Mutating a nanobody against a Paenibacillus DUF1433 protein

The target was a DUF1433 domain-containing protein from Paenibacillus, possibly just one domain of it. The site spanned several beta strands and nearby loops, where acidic side chains lay among hydrophobic and polar ones.

Target sequence: MPHAEKKEMVETATRLGQEYIKKHYNADFVVKDYQFIDPYIDSTVYLHGYIKGYEDIDISVAYNYKRKEINDVSGPDWFIDSRKP

Starting nanobody: QWQLVESGGGLVQAGGSLRLSCTASGFTSRILMTGWYRQTAGNEREWVAFILRDGRLRYADSVEGRFTISRDNAKNTVYLQMNSLKPEDTAVYYCAALRAVRGSTYEERYWGQGTPVTVSS

Folding the sequences together gives this model.
């Protein structure tokens, strides 16, 4: 994947990931890092970071860039269990 | 000191079945997927089946419909049920886990020791 396409995908994933976290967790997701996996296995980028005010926790949001959807959120139980529809 | 240990390989006739197991010991964060690769002599390892972090299952085209991957979280074990085996499935099967690495475009792959599978005609 060309570098420019990855940058654009990460920017889109970040915006949608932050919107998702705000909507379902009422929190501000700060992205620090990302990881693409082999596109032949799955079309997913994982965003890693923390929540503003809780800088010691590890939050991860998975974005599927073909379906343009958030797949899941990983993090400590107290955060994950706070999810609202 | 995170380890993956495979078992269940062996010799089987074409059309037969085997069930591979992979037990993880130790725990680490940022695991994105766990599953199986295989390798034939003189070739690079090729992916076979994976369970993603969100629970979705992925299969290589060559095994879809014949192989089933599953997980028992209580035992930290991933299984590969291999049915309708063909001589072409002969390989060393490696359990693998892929972990996110900060700032990297490469997944970091952790491997078991491998379990040989031979499918005879």

Nothing was measured in a lab: all structures and outcomes were computed predictions. Numbering runs sequentially along each chain and follows no antibody scheme.

At the start, the nanobody's CDR1 paired R30 with target D58 and laid L32 against target I37 and Y46. Binder M33, W47 and F50 gathered around target I41. In CDR2, R53 formed a salt bridge with target D72, as R56 and R58 did with target D42. CDR3 made backbone hydrogen bonds to target D33 and Q35. Each variant was built on the best design so far and compared with it.

R109Y, in CDR3, increased predicted affinity. The arginine had no stable contact with the target, and the tyrosine only grazed target I41. Elsewhere, binder R30 gained a hydrogen bond to target S74 and binder R99 a backbone hydrogen bond to target Q35, although binder D54 came near the like charge of target D72. The benefit may therefore have been indirect. The mutation was kept.

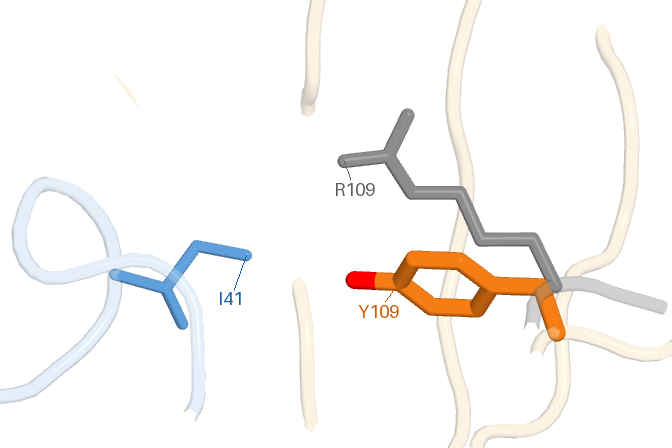
R109Y beside target I41, with the old side chain in gray, the new one in orange and target residues in blue. Throughout, dashed lines are the polar contacts of just the one model drawn; the text follows the consensus of the predictions, so the two can differ.

With R102H+E107R+Y109M, all in CDR3, computed binding went down sharply. Binder R102 had rested on target D33, while binder E107 and Y109 had brushed target F36 to D38 and I41, respectively. The variant could not be placed reliably on the target, so there were no new contacts to explain the drop. It was discarded.

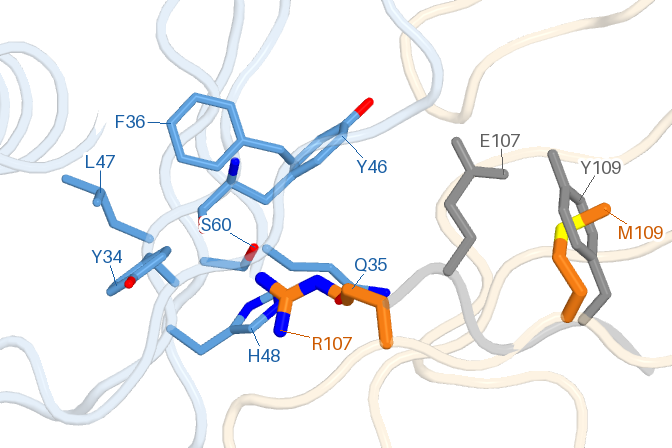
E107R and Y109M overlaid on the earlier design's pose, near target Q35, F36, Y46 and H48.

D54K+R58M, in CDR2, greatly decreased predicted affinity. Binder D54 had sat close to target D72, so a lysine there looked reasonable on charge alone. Binder R58, however, had packed against target I41, hydrogen bonded to its backbone and paired with target D42, and methionine cannot supply those polar interactions. That loss was a plausible cause, but no trustworthy pose emerged and neither mutation was tested alone.

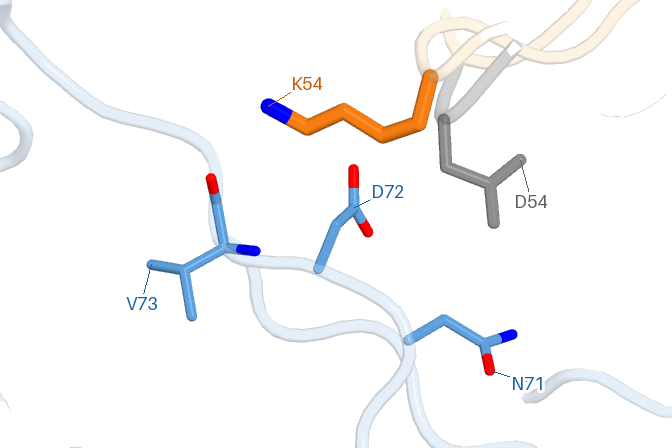
D54K overlaid on the earlier design's pose, with target N71, D72 and V73.

L32F, in CDR1, sent computed binding far down. The leucine had fitted against target Q35, Y46 and H48, whereas the phenylalanine met target Y46, H48 and S60. Next door, binder M33 left target I37 and I41 for Y46, and binder R30 lost its hydrogen bond to target S74. The larger, rigid ring probably disturbed the hydrophobic packing around it. Leucine stayed.

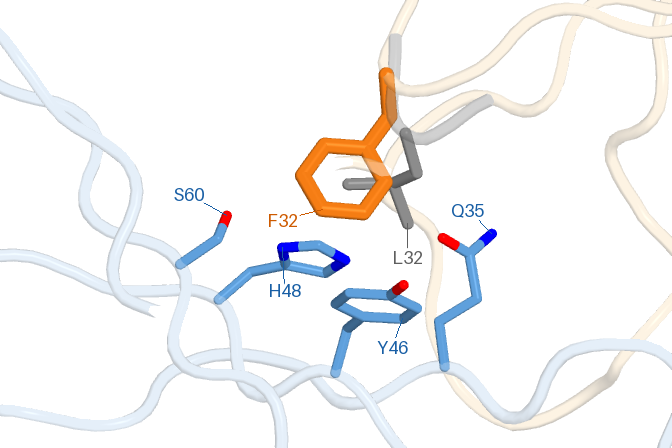
L32F among target Q35, Y46, H48 and S60, with the old binder overlaid on the new pose.

For T105S+Y106E, in CDR3, computed binding went up. The threonine had lightly touched target F36, and the tyrosine target Q35. Neither replacement held a consistent contact, and binder R102 stopped packing against target D33, so the contacts did not explain the gain. Both mutations were carried forward alongside R109Y.

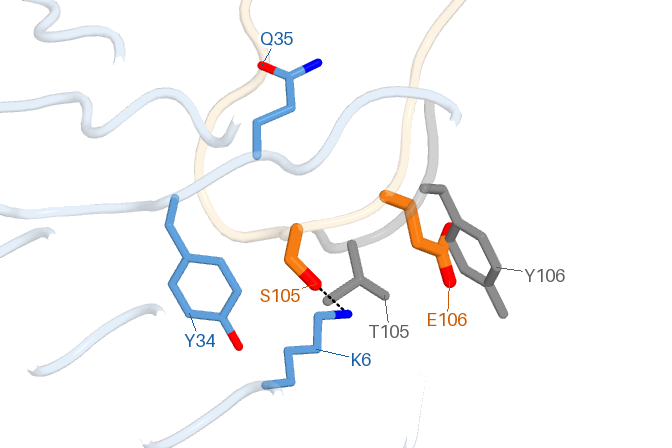
T105S and Y106E, with target K6, Y34 and Q35.

Predicted affinity increased with A100G+V101I+E107I, also in CDR3. Binder E107 had lacked a stable partner, but the isoleucine settled against target Q35 and I37, adding a nonpolar side chain beside a nonpolar patch. Binder I101 kept the backbone hydrogen bond to target Q35, and binder G100 gave up alanine's faint contact with target H48.

CDR1 adjusted as well. Its R30 gained a salt bridge to target D33 and packing against target H48, while its L32 traded packing on target Q35 and H48 for a backbone hydrogen bond to target Y46. Framework W47 lost contact with target Y40. The new packing or the CDR1 adjustment could have helped, but no single mutation could be credited. All three were kept.

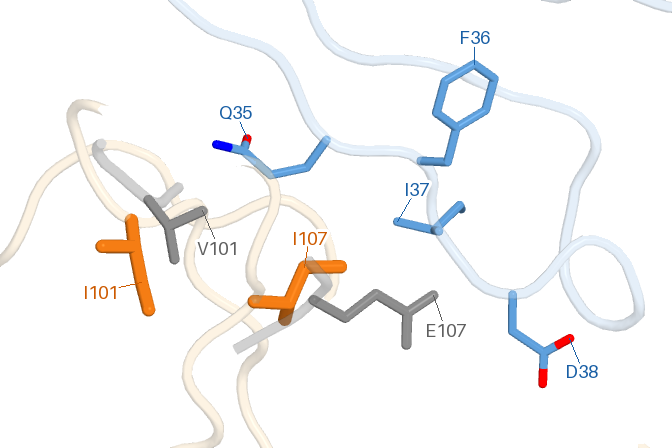
E107I and V101I along target Q35, F36, I37 and D38.

S29D+R53G+G103D, with one mutation in each CDR, decreased predicted affinity. Binder R53 had lain against target Y46 and S74, hydrogen bonded to the side chain and backbone of target S60, and paired with target D72. Glycine retained almost none of this. Binder D103 kept the backbone hydrogen bond to target D33 but put a negative charge beside it, and binder position 29 had no steady partner before or after. Binder R102 gained packing on target D58. The missing arginine and the repulsion were both plausible costs.

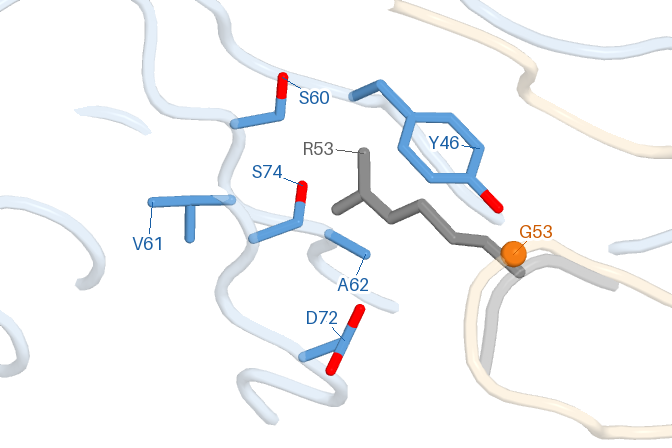
R53G facing target Y46, S60, D72 and S74.

M33A+I101V+S105V, spanning CDR1 and CDR3, brought computed binding down steeply. Binder M33 had covered target I37 and I41, while alanine scarcely reached the former. Binder position 101 lost its backbone hydrogen bond to target Q35, although binder V105 gained packing on target Y34. The backbone hydrogen bonds linking binder L32 to target Y46 and binder R53 to target S60 also disappeared. Since valine had served at position 101 earlier, the shortened side chain at 33 was a likelier culprit, though unproven.

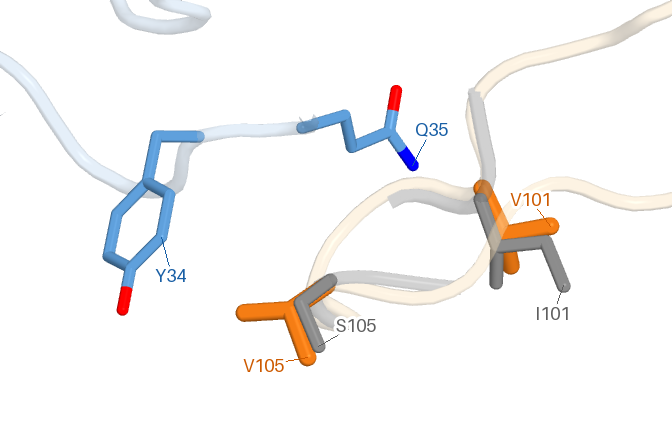
I101V and S105V next to target Y34 and Q35.

A large decrease in predicted affinity followed R30Y+G100L, in CDR1 and CDR3. Binder R30 had bridged target D33 and D58 while leaning on target H48, and binder G100 had just skimmed target Q35. Tyrosine cannot replace that charge pairing, and leucine may have crowded the loop. Without a dependable pose for the variant, both ideas remained inferences.

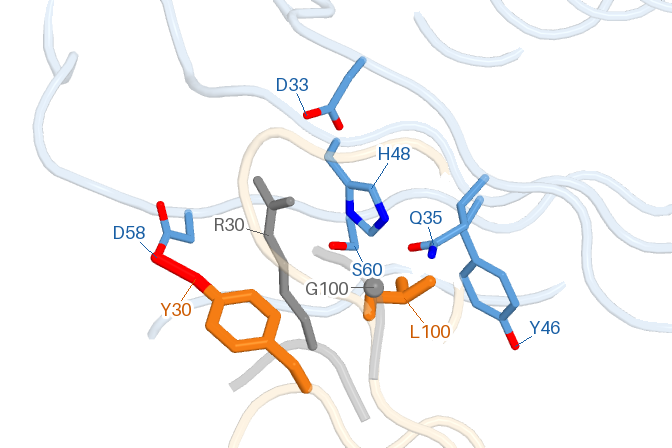
R30Y and G100L, with target D33, Q35, H48 and D58.

I101H+S105H+E106G, in CDR3, made computed binding go down markedly. Binder H101 preserved the backbone hydrogen bond to target Q35, and binder G106 stayed in slight contact with that residue. Binder H105 even added packing against target D33 and Y34 and a hydrogen bond to the latter's backbone. These contacts did not account for the loss, a reminder that a busier interface need not be predicted to bind better.

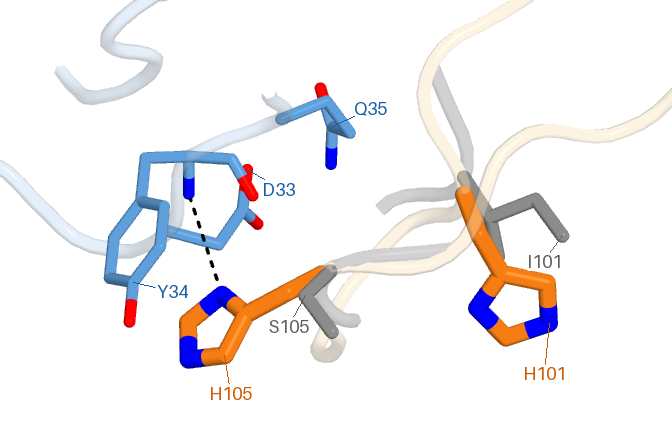
S105H and I101H beside target D33, Y34 and Q35.

L52T+G100A, in CDR2 and CDR3, left predicted affinity about unchanged. The leucine had packed against target D42, whereas threonine only brushed target D42 and Y46. The alanine gained packing on target Q35 and H48. Meanwhile, binder L32 lost its backbone hydrogen bond to target Y46, binder R53 its bond to the target S60 backbone, and binder R58 its packing on target I41. Gains and losses may have cancelled, and the pair was not adopted.

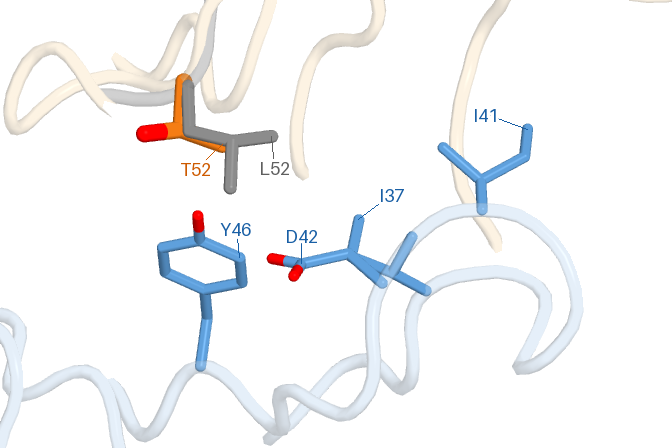
L52T near target I37, I41, D42 and Y46.

R53S, in CDR2, decreased predicted affinity substantially. Serine touched and hydrogen bonded to target Y46, but the arginine's contacts with target S60, D72 and S74 were gone. This variant isolated the position, and suggested that a short polar group could not stand in for arginine's reach and positive charge.

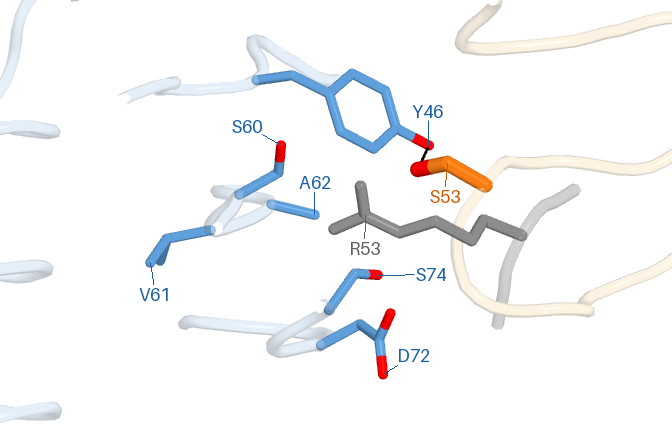
R53S opposite target Y46, S60, D72 and S74.

Computed binding went far down with R53N+S105T, in CDR2 and CDR3. Asparagine made only glancing contact with target Y46, D72 and S74, without the arginine's salt bridge or hydrogen bonds. Binder T105 sat more closely against target Y34 than serine had. Given the R53S result, the missing arginine was the probable cause.

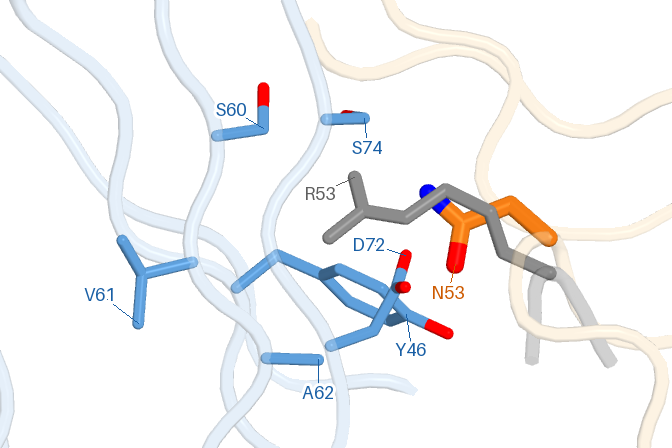
R53N, with target Y46, S60, D72 and S74.

R30S+R53I+I101Q, across all three CDRs, caused a large decrease in predicted affinity. The salt bridges from the binder's arginines to target D33, D58 and D72 vanished, leaving binder S30 grazing target D58 and binder I53 resting on target Y46. The nanobody shifted, with its positions 101 and 104 losing their backbone hydrogen bonds to target Q35 and its L32 leaving target Y46. Removing both charged anchors probably let it slide.

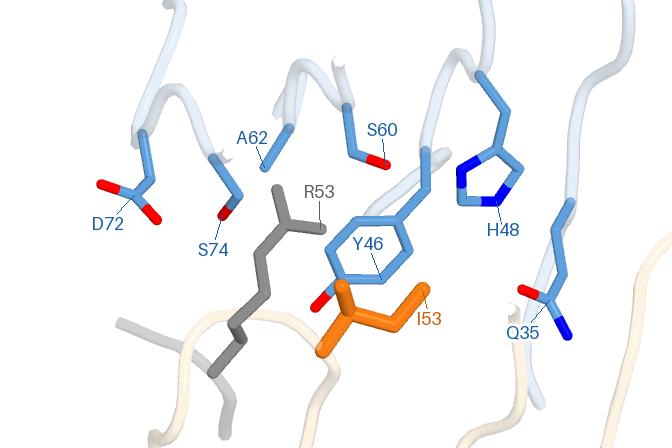
R53I among target Y46, H48, S60, D72 and S74.

With R58Q+G100I+S104F, in CDR2 and CDR3, computed binding went down heavily. Glutamine kept only a trace of the arginine's hold on target I41 and D42. The pose moved, and binder I100 ended up near target S60 and S74. Binder position 104 exchanged its backbone hydrogen bond to target Q35 for one to target H48, and the phenylalanine lay against target D58, I59 and S74 to P76. Binder R30 lost its salt bridges. The bulkier CDR3 may have gained its new contacts at the expense of more useful ones.

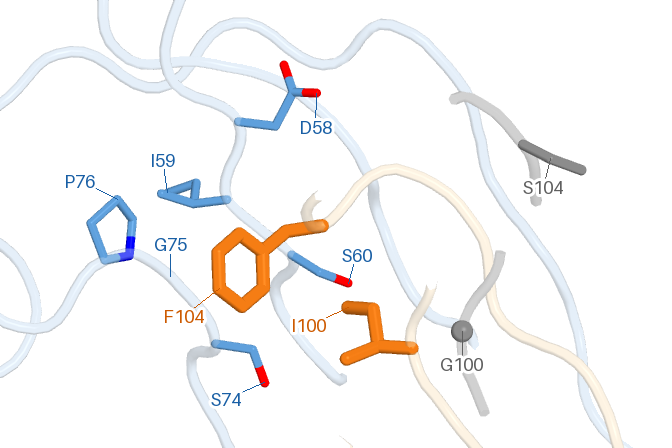
S104F and G100I near target D58, S60, S74 and P76, with the old binder overlaid on the new pose.

G100A+S104L+S105G, in CDR3, strongly decreased predicted affinity. Binder L104 lacked serine's backbone hydrogen bond to target Q35 and merely brushed target D33, while binder G105 kept light contact with target Y34 and Q35. Binder A100 packed on target Q35 and H48, and binder L32 lost its backbone bond to target Y46, both as in the neutral L52T+G100A variant. That pointed toward the two serine replacements, perhaps through a change in loop shape.

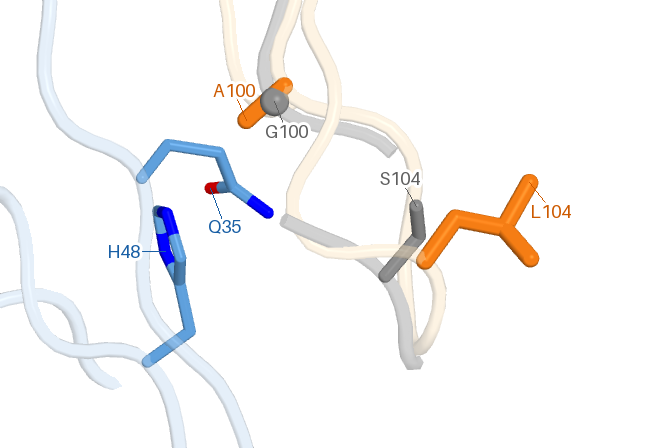
S104L and G100A, with target Q35 and H48.

The best design overall was the starting nanobody with A100G+V101I+T105S+Y106E+E107I+R109Y, all in CDR3. Its predicted affinity was far higher than at the start, and its interface was modelled with confidence.

Final nanobody: QWQLVESGGGLVQAGGSLRLSCTASGFTSRILMTGWYRQTAGNEREWVAFILRDGRLRYADSVEGRFTISRDNAKNTVYLQMNSLKPEDTAVYYCAALRGIRGSSEIEYYWGQGTPVTVSS

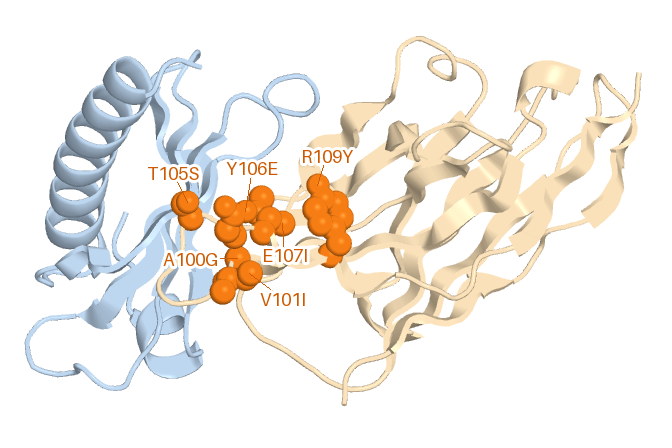
The whole final complex, with the target in pale blue, the nanobody in pale orange and side chains that differ from the start as orange spheres.

Against this target, the predictions favored long, positively charged side chains facing the aspartates. The clearest case was binder R53, reaching target S60 and D72. Binder R30 at target D33 and D58, and binder R58 at target D42, fitted the same pattern, although they were only changed in combinations. The predictions also favored medium-sized hydrophobic residues, binder L32 and M33, over target I37, I41 and Y46. Binder W47, F50 and R56 contacted the target's I41 and D42 loop but were never varied.

In CDR3, the favored loop ran along target D33 and Q35 through backbone hydrogen bonds from binder I101, G103 and S104, with a small residue at 100 and an isoleucine at 107 against target Q35 and I37. The predictions argued most directly against replacing binder R53 or putting phenylalanine at binder position 32. With less certainty, they also disfavored removing the nanobody's R30 or R58, shortening its M33, placing an acid at its position 103, and adding bulk at its positions 100 or 104.